# Side-chain swaps in a nanobody designed against a Methylocystis plasmid stabilization protein

The target was a plasmid stabilization protein from Methylocystis, possibly a single domain of it. The site was a largely helical surface that mixes alanines and leucines with polar and charged side chains. All structures and binding effects described here came from computational prediction, and none was measured in a laboratory.

Target sequence: MIVRYARRAERDLAFILSYLAARSPAGARQVAAHLQASIEFIAENPGGGMATRNPRLFVKVVPKYPYKIFYRLHEQVVEIVHIRHSSRRPWLK

Starting nanobody (VHH, 115 residues): QVQLQESGGGLVQPGGSLRLSCAASGSTVSKYVMGWYRQPPGKQREWVATILLSGFTVYADSVKGRFAISRDNAKNTVYLQMNDLKPEDTAVYYCNAFRVSRDSWGQGTQVTVSS

Residues are numbered sequentially along each chain, not by an antibody scheme. In the starting model, the binder's CDR2 lay against target Glu10, Leu13, Ala14, Leu17 and Gln36, and CDR1 touched Ala33. CDR3 covered target Arg29, Gln30 and Ala33, while the framework met Ser18, Ala21 and Arg29. Each mutant was built from, and compared with, the best design up to that point, called the parent sequence.

## CDR2 and CDR3 across the helical face

L53I altered a CDR2 leucine that rested against target Gln36. The mutant was a better predicted binder and became the parent sequence. Ile53 kept that contact, and binder Ser54 gained a backbone hydrogen bond to Gln36. Isoleucine branches closer to the backbone than leucine does, which may have settled the loop in a shape suited to this bond.

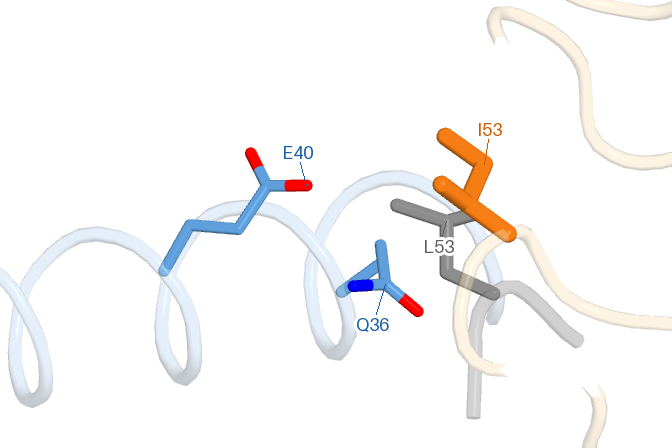
L53I is shown with target Gln36 and Glu40, with the old side chain gray, the new one orange and target residues blue. The close-ups each come from a single predicted structure, whose polar contacts are dashed; the text follows the consensus of the predictions, so the two can differ.

V58D/F98W changed Val58 in CDR2, which touched target Ala14, Leu17 and Ser18, and Phe98 in CDR3, which covered target Arg29, Gln30 and Ala33. The pair was computed to be highly unfavorable, and no reliable complex emerged. A charge against a mostly nonpolar patch or a larger ring against the helix could each have been responsible.

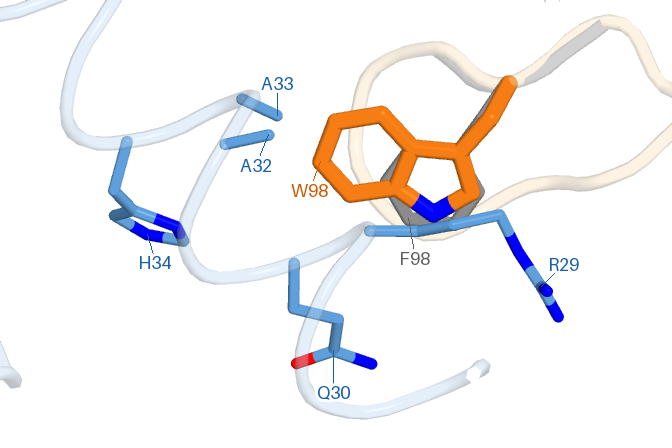
F98W, overlaid on the parent's pose, is shown with target Arg29, Gln30, Ala32, Ala33 and His34.

L52F put an aromatic ring in place of a CDR2 leucine that contacted target Leu17. This mutant was a much poorer predicted binder and could not be placed with confidence. The ring may have lacked room in the interface as it was then arranged.

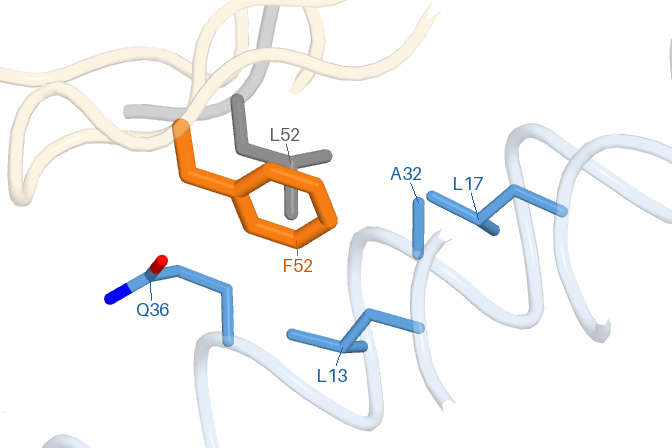
L52F is shown with target Leu13, Leu17, Ala32 and Gln36.

N96Q/S101E lengthened two CDR3 side chains: Asn96, which grazed target Arg29, and Ser101, which grazed target Gln30. The combination was computed to be strongly unfavorable, leaving the binding mode uncertain. Such light contacts did not explain the loss, and neither swap could be singled out.

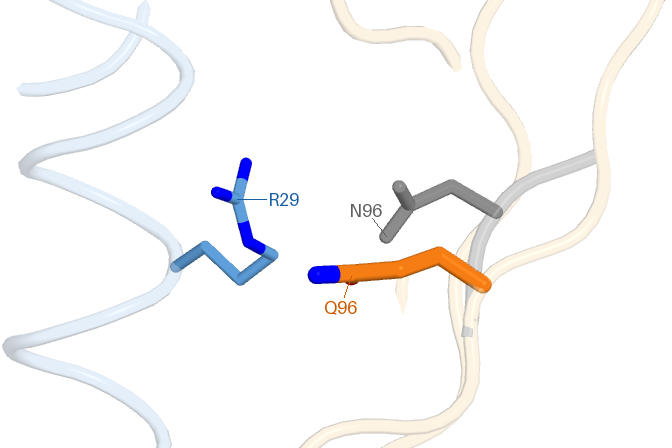
N96Q is shown with target Arg29.

## CDR3 against Arg29, Gln30 and Ala33

F98I exchanged the ring lying over target Arg29, Gln30 and Ala33 for a smaller, branched side chain. The result was a far better predicted binder, and it became the parent sequence. Ile98 touched the same residues, but contacts shifted elsewhere. Binder Val33 reached target Gln36, Ser54 met target Tyr5, and the backbone hydrogen bond to Gln36 passed from Ser54 to Ile53. Binder Tyr37 lost its hydrogen bond to Arg29. The compact side chain probably allowed the nanobody to seat differently against the helix.

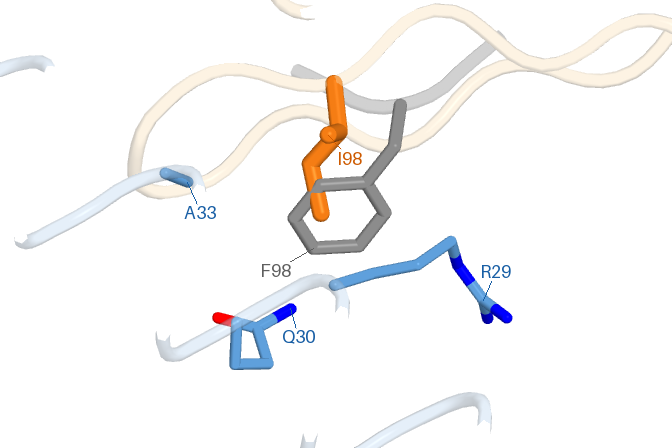
F98I is shown with target Arg29, Gln30 and Ala33.

I98L replaced the new isoleucine, still against target Arg29, Gln30 and Ala33, with its isomer. The swap was computed to be very unfavorable and gave no dependable pose. Since the two residues are alike in size and hydrophobicity, the position appeared sensitive to side-chain shape.

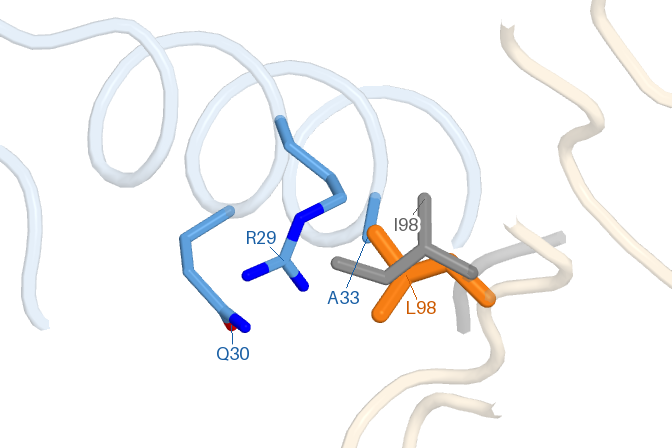
I98L is shown with target Arg29, Gln30 and Ala33.

## CDR2 and the base of CDR3

L52F was tried again, now with Ile98 present and Leu52 only brushing target Tyr5, Leu13 and Gln36. Predicted binding was essentially unchanged, and the parent sequence was retained. Phe52 packed against target Leu13, Leu17, Ala32 and Gln36. Binder Trp47 gained contact with Leu17 and Val58 with Leu13, while Ser54 left Tyr5. The two L52F mutants differed only at position 98, suggesting that Ile98 had made room for the ring, although filling that room brought no net benefit.

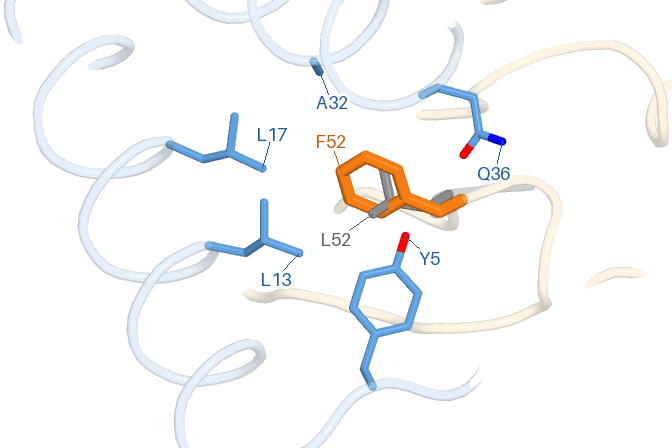
L52F is shown with target Tyr5, Leu13, Leu17, Ala32 and Gln36.

I53H/N96Y introduced rings at Ile53, which packed against target Gln36 and bonded to it through the backbone, and at Asn96, on the fringe of target Arg29. The mutant was a far poorer predicted binder with no well-defined placement. Either ring might have crowded the interface.

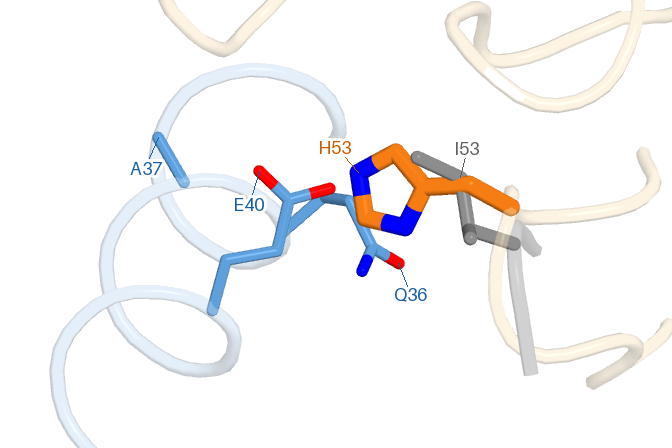
I53H, overlaid on the parent's pose, is shown with target Gln36, Ala37 and Glu40.

V58F enlarged a valine that sat against target Ala14. The swap was computed to be unfavorable. Phe58 contacted Leu17 instead, binder Leu52 packed against Leu13, binder Phe56 reached Ala14, and binder Arg99 formed a salt bridge with target Glu40. However, Ile53 lost its backbone hydrogen bond to Gln36, and Ile98 lost Gln30. The ring seemed to shift the binder at a cost that the new contacts did not repay.

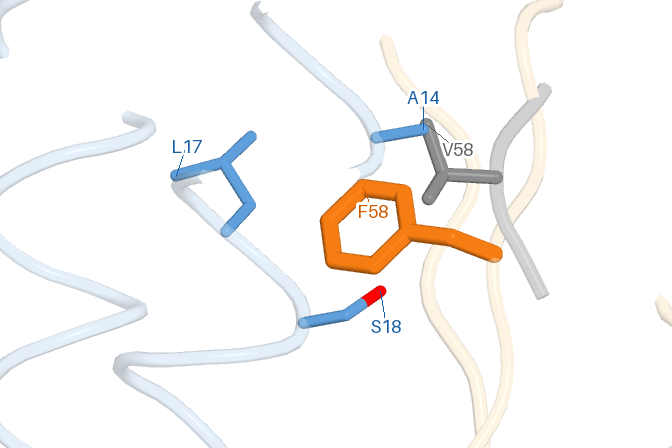
V58F is shown with target Ala14, Leu17 and Ser18.

V58L/N96F altered the same valine beside target Ala14, together with the asparagine that lightly touched target Arg29. This was a much poorer predicted binder, and its pose could not be established. Both swaps added bulk, so crowding was plausible at either position.

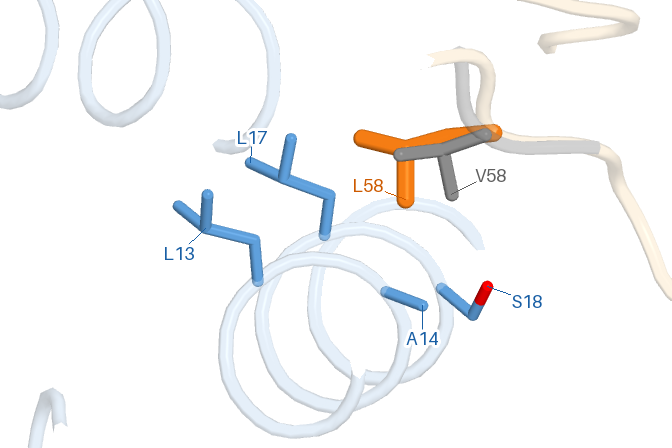
V58L is shown with target Leu13, Ala14, Leu17 and Ser18.

## CDR1, CDR2 and the edges of the site

S54I/V100S changed Ser54, next to target Tyr5, and Val100, a CDR3 residue resting on target Ala33 and His34. Together the swaps were computed to be highly unfavorable, and the complex was no longer modelled convincingly. Serine may have given up useful nonpolar packing at position 100, or isoleucine may have strained the CDR2 turn.

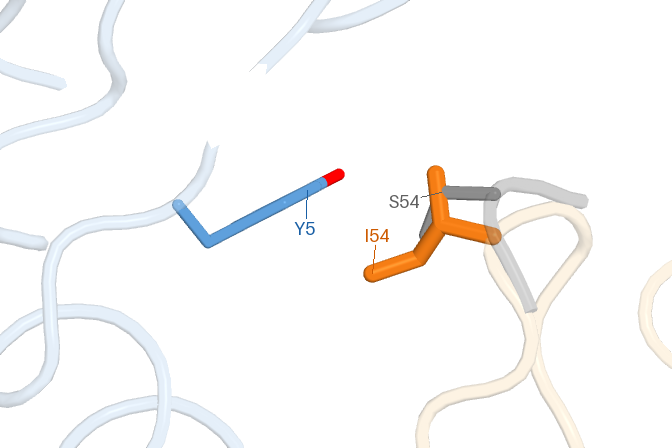
S54I is shown with target Tyr5.

V33L extended a CDR1 valine that contacted target Ala32 and Gln36. The mutant was a far poorer predicted binder. Leu33 retained only Ala32, and binder Ile98 lost target Ala33, although binder Trp47 picked up Leu17. The longer side chain probably held the helix away from its neighbors on the binder.

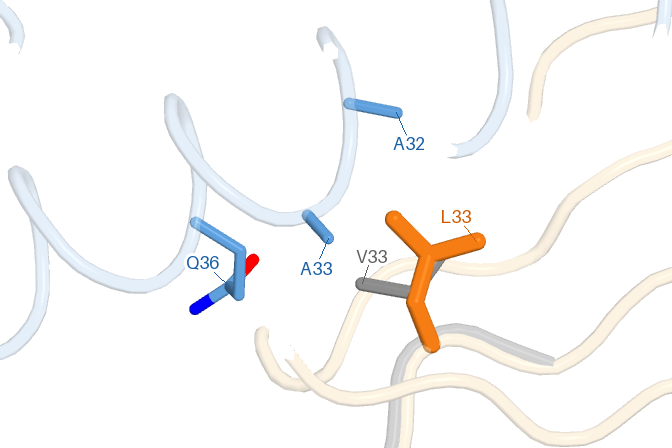
V33L is shown with target Ala32, Ala33 and Gln36.

S54M placed a long, flexible side chain where serine had met target Tyr5. The swap was computed to be roughly neutral and was not carried forward. Met54 only skimmed target Val3 and Tyr5, while binder Ile53 gained a backbone hydrogen bond to Tyr5. This edge apparently had space for methionine but offered it little to pack against.

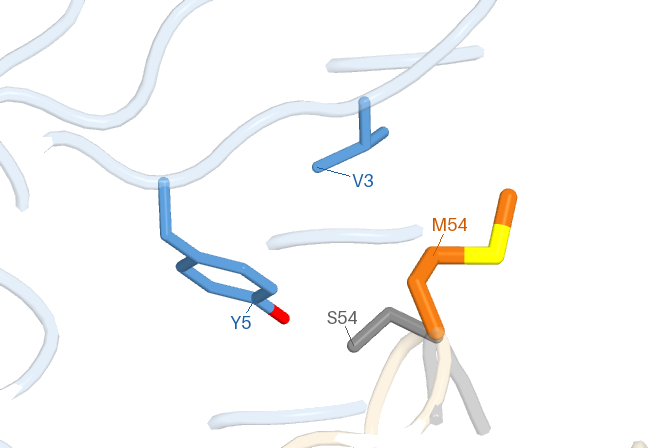
S54M is shown with target Val3 and Tyr5.

L52T shortened the leucine that lay loosely near target Tyr5, Leu13 and Gln36 and added a hydroxyl group. It was computed to be strongly unfavorable, with no trustworthy pose. Because phenylalanine had been tolerated in this parent, the position may have needed nonpolar bulk, perhaps to support the loop itself.

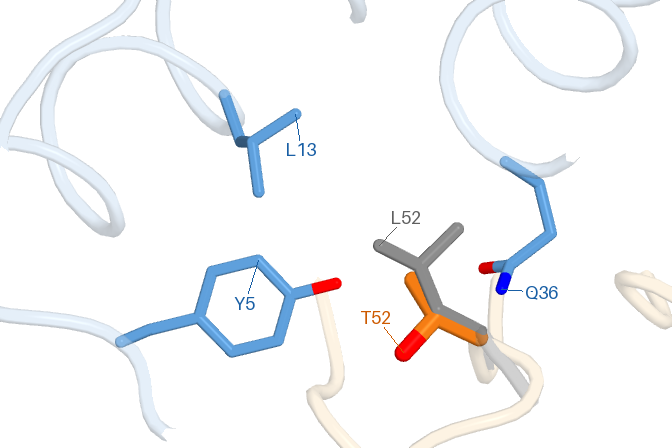
L52T, overlaid on the parent's pose, is shown with target Tyr5, Leu13 and Gln36.

V33N/F56R made two nonpolar residues polar: Val33, against target Ala32 and Gln36, and Phe56, against target Glu10 and Leu13. The mutant was a much poorer predicted binder whose orientation remained unresolved. Arginine could in principle pair with Glu10, but lost hydrophobic packing at one or both positions probably mattered more.

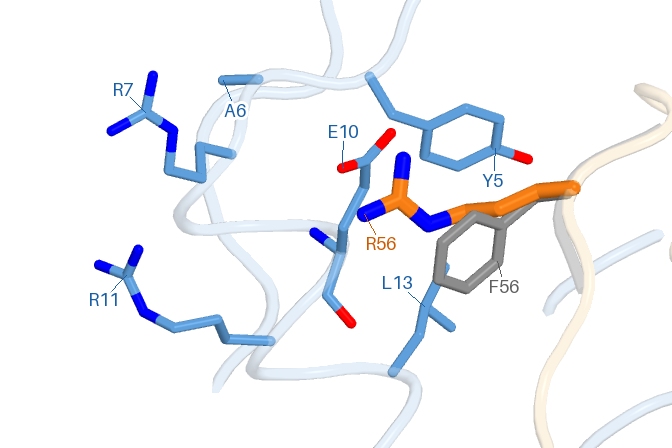
F56R, overlaid on the parent's pose, is shown with target Tyr5, Ala6, Arg7, Glu10, Arg11 and Leu13.

## The loops along the helix bearing Ala33 and Gln36

I53P/S101N replaced Ile53, with its packing and backbone hydrogen bond to target Gln36, and Ser101, which by then had no persistent target contact. The pair was computed to be favorable, and the mutant became the parent sequence. Pro53 still packed against Gln36 but without the hydrogen bond, and Asn101 made no lasting contact. Binder Phe56 gained target Ala14, and binder Arg99 formed a salt bridge with target Glu40. Proline may have stiffened CDR2 in a useful shape, but an indirect effect of Asn101 on CDR3 was also possible, as neither swap was tested alone.

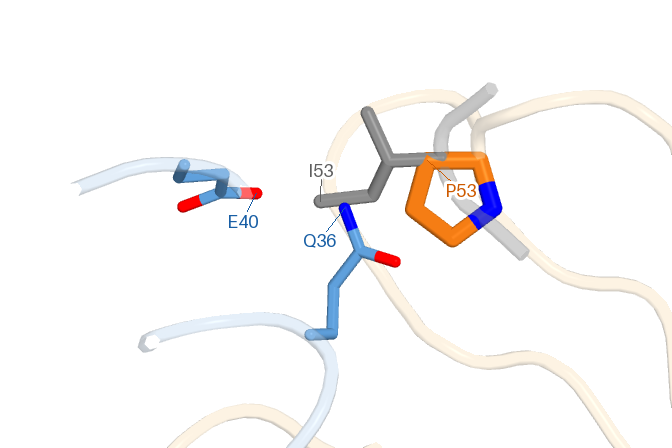
I53P is shown with target Gln36 and Glu40.

I98G removed the side chain that covered target Arg29, Gln30 and Ala33. This mutant was a far poorer predicted binder. Gly98 had no consistent contact with the target, and the only gain was between binder Val58 and target Leu17. The swap probably left a gap in the interface and may also have loosened CDR3.

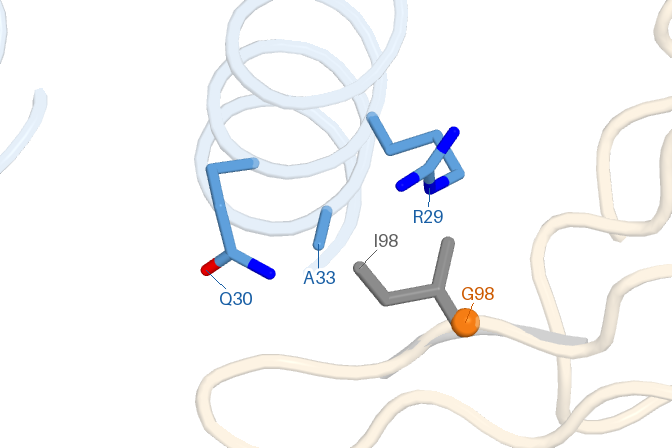
I98G is shown with target Arg29, Gln30 and Ala33.

## The complete interface

The best design overall carried L53P/F98I/S101N relative to the start. It was a far better predicted binder than the starting nanobody, and its interface was modelled with confidence.

Final sequence: QVQLQESGGGLVQPGGSLRLSCAASGSTVSKYVMGWYRQPPGKQREWVATILPSGFTVYADSVKGRFAISRDNAKNTVYLQMNDLKPEDTAVYYCNAIRVNRDSWGQGTQVTVSS

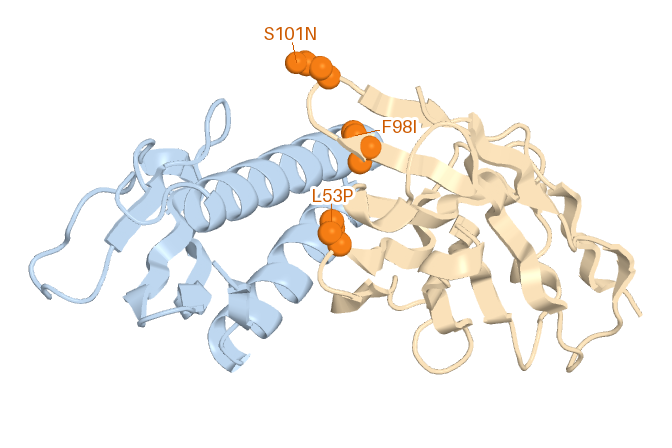
The whole final complex is shown with the target pale blue, the binder pale orange and the side chains that differ from the start as orange spheres.

The predictions favored compact nonpolar side chains against the target helix running from Arg29 to Glu40. The clearest preferences were for isoleucine at binder position 98, over Arg29, Gln30 and Ala33, and valine at 33, against Ala32 and Gln36. Isoleucine, or proline in combination with Asn101, suited position 53 beside Gln36, and Val100 covered Ala33 and His34.

On the other target helix, the favored design placed binder Phe56 over Glu10, Leu13 and Ala14, a small Val58 against Ala14, and Trp47 on Ser18 and Ala21. Position 52 appeared to need a sizable nonpolar residue, whereas 54 accepted serine or methionine. Target Arg29 was surrounded by binder Tyr37, Asn96 and Trp105 and formed a salt bridge with Asp103, although these residues were not probed individually. Binder Arg99 paired with target Glu40, but that bridge also appeared in a poorer predicted binder and was not sufficient alone.

The predictions argued against extra bulk at positions 33 and 58, leucine or glycine at 98, and threonine at 52. Larger residues at 96 and polar replacements at 33, 56, 58 and 100 also fared badly, though only within paired swaps. Overall, the predictions favored a close match in shape over additional contacts.